User: A tyrosine juts from a helix of endoribonuclease YbeY, from an Omnitrophica bacterium, and an antibody Fv is modelled against the surface around it.

Target: MPELNIRKRKTARPNPKATRKTRVAVENLQKKVSLKLPRVAAIARAVLEYEGAREATLTIAFVSSPKIRSLNRRYLRRDYVTDVLAFDLRDRHRPGEVNGDIAICVDMALRNAKAYQTSLDRELVLYVAHGILHLLGFDDHAPADIRAMREKEREILEYLGTKINVVASGKCSVFRKPLTTDI

Starting Fv: VH: EVQLVESGGGLVQPGGSLRLSCAASGFTFGDHIIHWVRQAPGKGLEWVASIYPKSGRTSYADSVKGRFTISADTSKNTAYLQMNSLRAEDTAVYYCAREPLYSPGIPGYRFYFDYWGQGTLVTVSS VL: DIQMTQSPSSLSASVGDRVTITCRASQSIYDYLAWYQQKPGKAPKLLIYSADYLESGVPSRFSGSRSGTDFTLTISSLQPEDFATYYCQQAGFEEIIWTFGQGTKVEIK

How should I read the designs?

Model: Every structure is a model, and every binding effect is predicted from those models rather than measured. Each design is compared with the baseline, the best so far. Numbering is sequential along each chain. Binder residues carry VH or VL, and unprefixed residues are the target's.

User: In CDR-H3, VH E99 grazes Y116, and the VH G105 backbone hydrogen-bonds to D83. Sort VH E99M with VH G105A into one of three bins: stronger binder, weaker binder, or no change.

Model: A much weaker binder, by prediction, with no reliable placement on the target. The loop may need glycine's small size or backbone freedom, though either edit could be responsible.

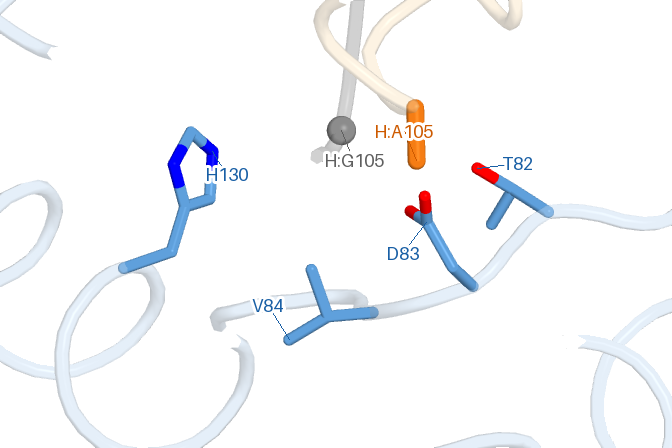
VH G105A overlaid on the baseline pose near T82, D83, V84 and H130, with the old side chain gray, the new orange and target residues blue. Throughout, dashed lines are the polar contacts of just the one model drawn; the discussion ignores those that don't recur across predictions.

User: VH I106 rests against D140 and I146, and VH F111 against R111. Can you tell me whether VH I106Q with VH F111H damages the interface?

Model: No, predicted binding benefits greatly, and this becomes the baseline. VH Q106 keeps the I146 contact and hydrogen-bonds to D140's side chain and backbone. VH H111 meets Y116, while VH Y109 gains a hydrogen bond to R111. An amide plausibly suits the acidic D140 better than a hydrocarbon does, but the edits share the credit.

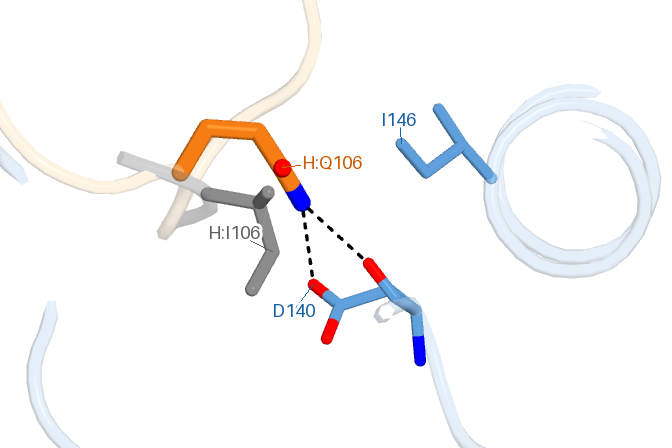
VH I106Q beside D140 and I146.

User: VH Y52 leans on Y116. VH Y102 also touches Y116 and hydrogen-bonds to N112, E123, Y127 and, through its backbone, R150. Does VH Y52M with VH Y102L improve binding?

Model: No, it makes predicted binding far worse, and the pose shifts. VH M52 still reaches Y116 and adds D182, but VH L102 only brushes I146 and R150. Losing the tyrosine's hydrogen-bond network probably contributes.

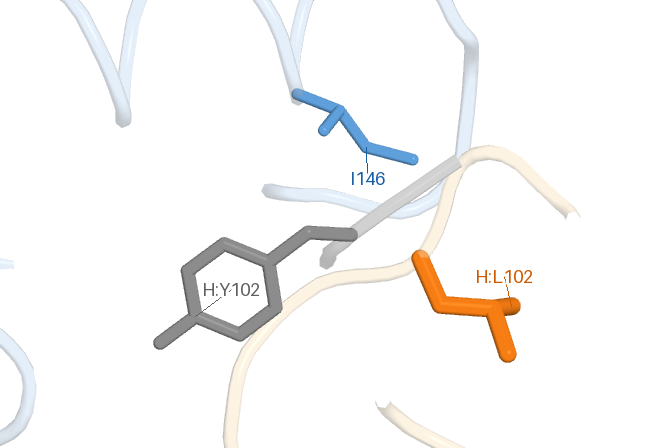
VH Y102L near I146, with the old binder overlaid on the new pose.

User: VH I33, in CDR-H1, contacts Y116. Is VH I33F likely to strengthen binding?

Model: Yes, that is the prediction, and the edit carries forward. VH F33 also contacts Y116, perhaps covering its ring more fully, which may outweigh a lost backbone hydrogen bond from VL G92 to R111.

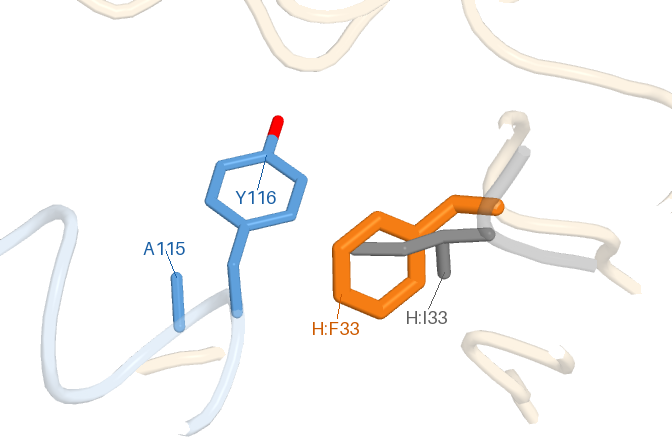
VH I33F next to A115 and Y116.

User: VH S103 lies against R150, and VH P107 skims Y80. Evaluate VH S103N with VH P107K: better binder, worse binder, or equivalent?

Model: Worse in the model, so the baseline stays. VH N103 keeps R150 and VH K107 lies along Y80, but VH Q106 loses I146. Removing proline might loosen the loop.

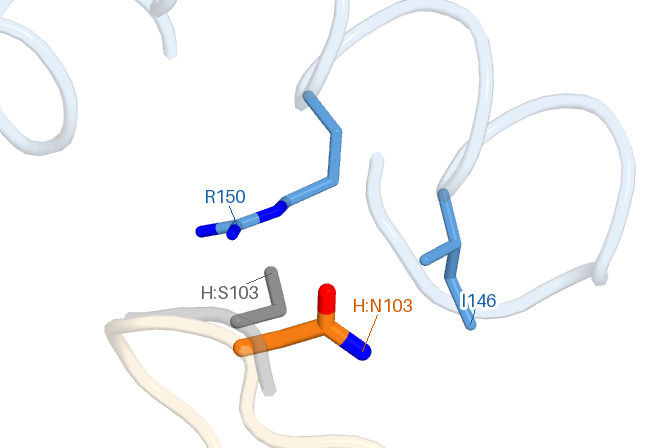
VH S103N with I146 and R150.

User: VL Y32 hydrogen-bonds to V81's backbone, and VL Y53 to R78. Is the variant with VL Y32E and VL Y53F a weaker or stronger partner?

Model: Stronger, the prediction suggests, making it the new baseline. VL E32 forms a salt bridge with R111, and VL F53 settles against Y80. Charge pairing and ring contact may together repay the lost hydrogen bonds and VL Y30's lost contacts with R69 and V81.

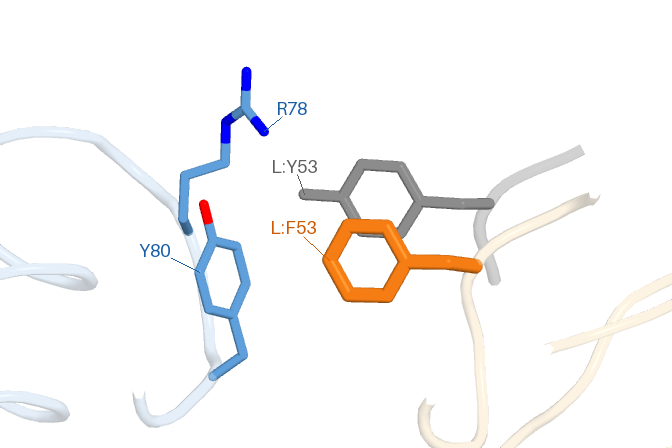
VL Y53F near R78 and Y80.

User: VH F33 now covers A115 and Y116, while VH G108 hardly reaches Y80 and V81. Which bin takes VH F33L with VH G108A: stronger, weaker, or no change?

Model: Predicted to be much weaker. VH L33 keeps Y116 but loses A115, and VH A108 remains peripheral. Such modest contact changes don't explain the drop, though losing a ring or a flexible glycine might.

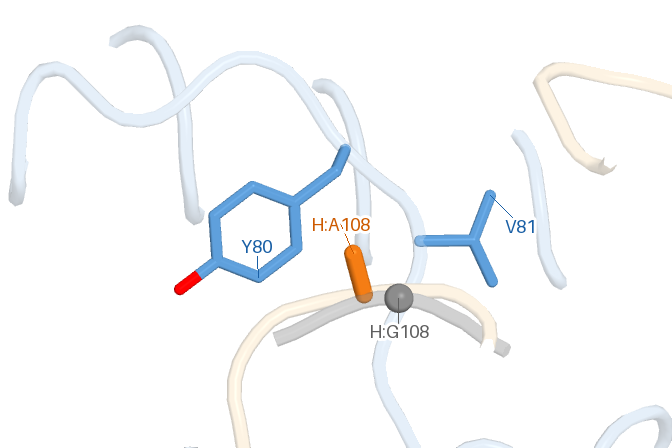
VH G108A beside Y80 and V81.

User: VH P104 nestles among L126, Y127, H130, R150 and E153, its backbone hydrogen-bonded to H130. VL E32 pairs with R111. Would VH P104I with VL E32S damage the interface?

Model: Yes, predicted binding suffers badly. VH I104 gains D83 but loses R150, E153 and the hydrogen bond. VL S32 makes no lasting contact, and VH D31's salt bridge to R154 disappears. Both proline's fit and the charge pairing may matter.

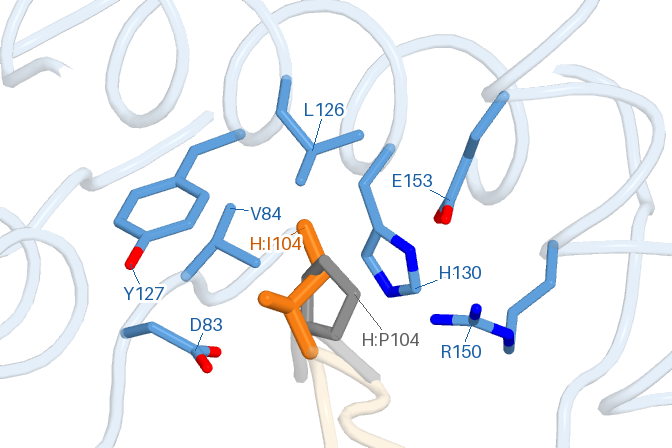
VH P104I amid D83, L126, Y127, H130, R150 and E153.

User: VH P104 and VH G105 make backbone hydrogen bonds to H130 and D83, respectively. Does VH P104N with VH G105Y improve binding?

Model: No, the prediction is far worse, and no convincing pose emerges. The proline-glycine pair probably shapes a turn that other residues struggle to reproduce.

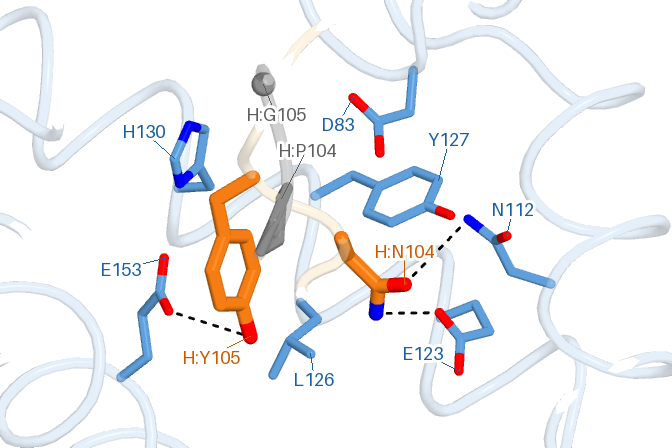
VH P104N and VH G105Y with D83, Y127, H130 and neighboring target residues.

User: The VH Y102 side chain engages N112, Y116, E123 and Y127. Is VH Y102G likely to strengthen binding?

Model: No, it is predicted to weaken it sharply, leaving no trustworthy pose. This lone edit suggests the tyrosine is an anchor, its ring filling space and its hydroxyl linking polar partners.

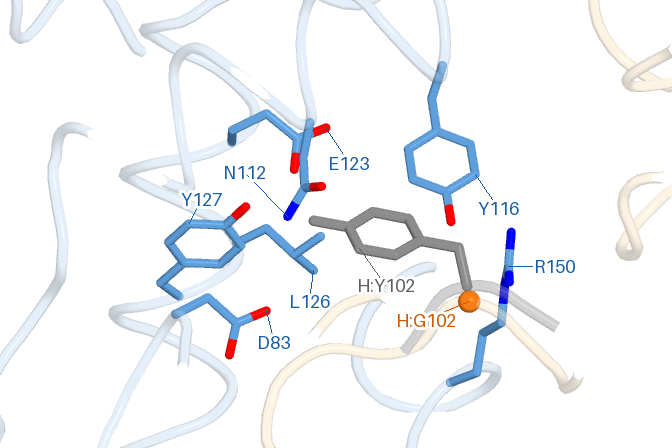
VH Y102G among N112, Y116, E123 and Y127.

User: VL D31 grazes Y80 and V81, and VL F93 touches A115. Evaluate VL D31E with VL F93Y: better, worse, or equivalent?

Model: About equivalent by prediction, so the baseline stands. VL E31 meets Y80 and hydrogen-bonds to V81's backbone, while VL Y93 contacts R111. Both edits preserve the side chain's character, which may explain the tolerance.

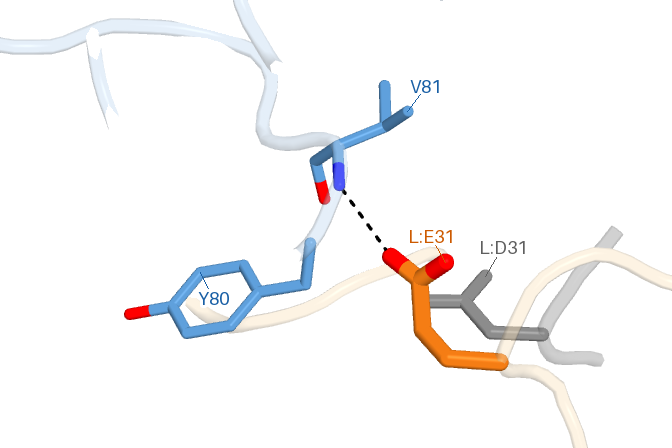
VL D31E alongside Y80 and V81.

User: VH Q106 hydrogen-bonds to D140 and, through its backbone, T82. VL E32 bridges to R111. Is the variant with VH Q106I and VL E32W a weaker or stronger partner?

Model: Weaker, it appears from the model. VH I106 rests on D140 and I146, and VL W32 on M108. Nonpolar contact seemingly cannot replace the hydrogen bonds and salt bridge, even though VL D52 now pairs with R78.

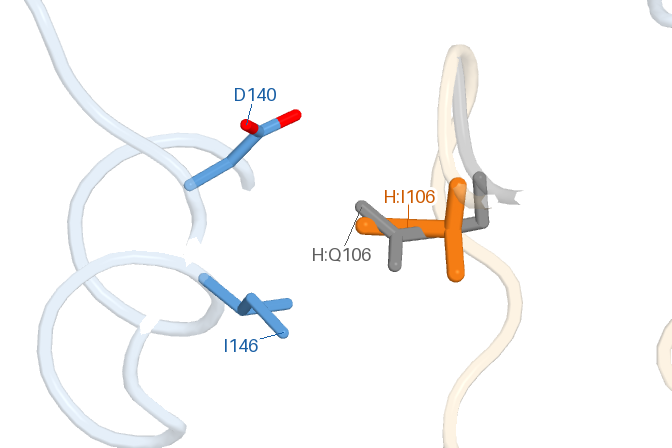
VH Q106I by D140 and I146.

User: VH Y52 sits against Y116, and VL F93 against A115. Sort VH Y52D with VL F93I: stronger, weaker, or no change?

Model: Far weaker in the prediction, with no dependable pose. A short, charged aspartate may be a poor neighbor for Y116's ring, but the design removes two aromatics at once.

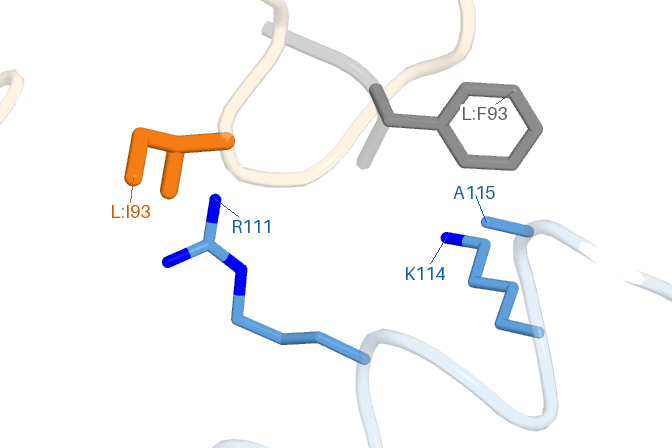
VL F93I overlaid on the baseline pose near R111, K114 and A115.

User: VH L101 lies against R147 and R150. Does VH L101D damage the interface?

Model: Yes, predicted binding suffers. Despite the nearby positive charges, VH D101 holds no stable contact. Leucine probably works by covering the arginines' hydrocarbon stems, which aspartate does poorly.

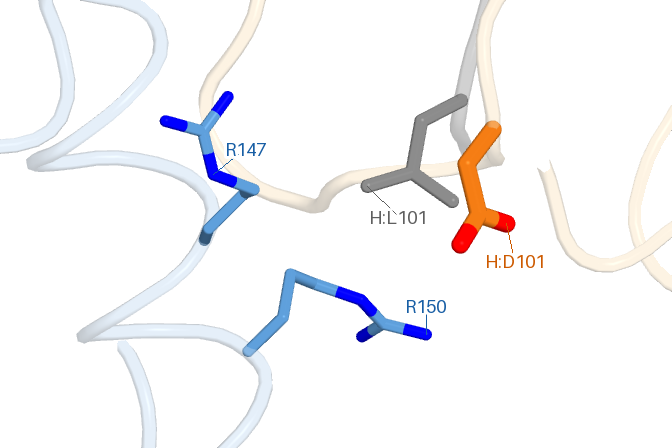
VH L101D next to R147 and R150.

User: VH G108 skims Y80 and V81, and VL F93 contacts A115. Does VH G108L with VL F93L improve binding?

Model: No, predicted binding worsens. VH L108 reaches Y80 and VL L93 keeps A115, so the contacts offer no clear explanation.

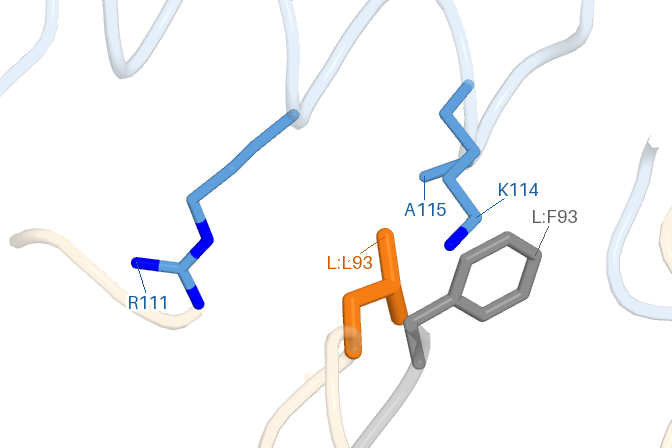
VL F93L near R111, K114 and A115.

User: Which design is best overall?

Model: The one carrying VH I33F, VH I106Q, VH F111H, VL Y32E and VL Y53F. It has a confidently modelled interface and is predicted to bind far better than the start.

Its sequence: VH: EVQLVESGGGLVQPGGSLRLSCAASGFTFGDHFIHWVRQAPGKGLEWVASIYPKSGRTSYADSVKGRFTISADTSKNTAYLQMNSLRAEDTAVYYCAREPLYSPGQPGYRHYFDYWGQGTLVTVSS VL: DIQMTQSPSSLSASVGDRVTITCRASQSIYDELAWYQQKPGKAPKLLIYSADFLESGVPSRFSGSRSGTDFTLTISSLQPEDFATYYCQQAGFEEIIWTFGQGTKVEIK

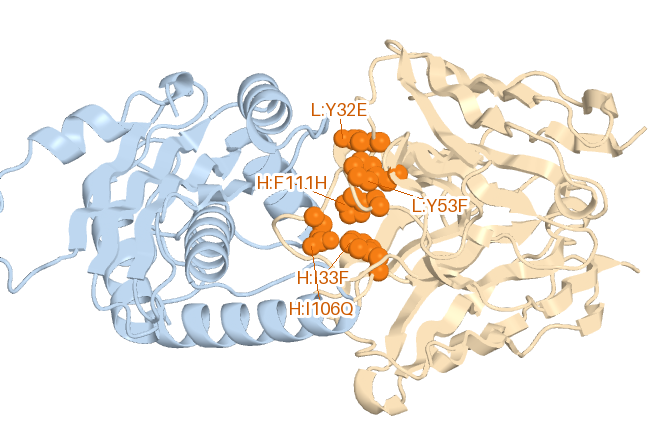
The final complex, with the target pale blue, the binder pale orange and changed side chains as orange spheres.

User: What does this target want from a binder?

Model: The predictions favor a CDR-H3 anchored by VH Y102 among N112, E123 and Y127, with VH L101 against the arginine stems and VH F33 over A115 and Y116. Single edits support those choices.

Paired edits, less conclusively, favor the VH P104 and VH G105 turn by H130 and D83, an amide at VH 106 for D140, an acid at VL 32 for R111, and rings at VH 52, VL 53 and VL 93.

The predictions argue against stripping the anchoring tyrosine, replacing the loop's prolines and glycines, trading polar pairings for hydrophobic bulk, or adding an acid merely because arginines are near.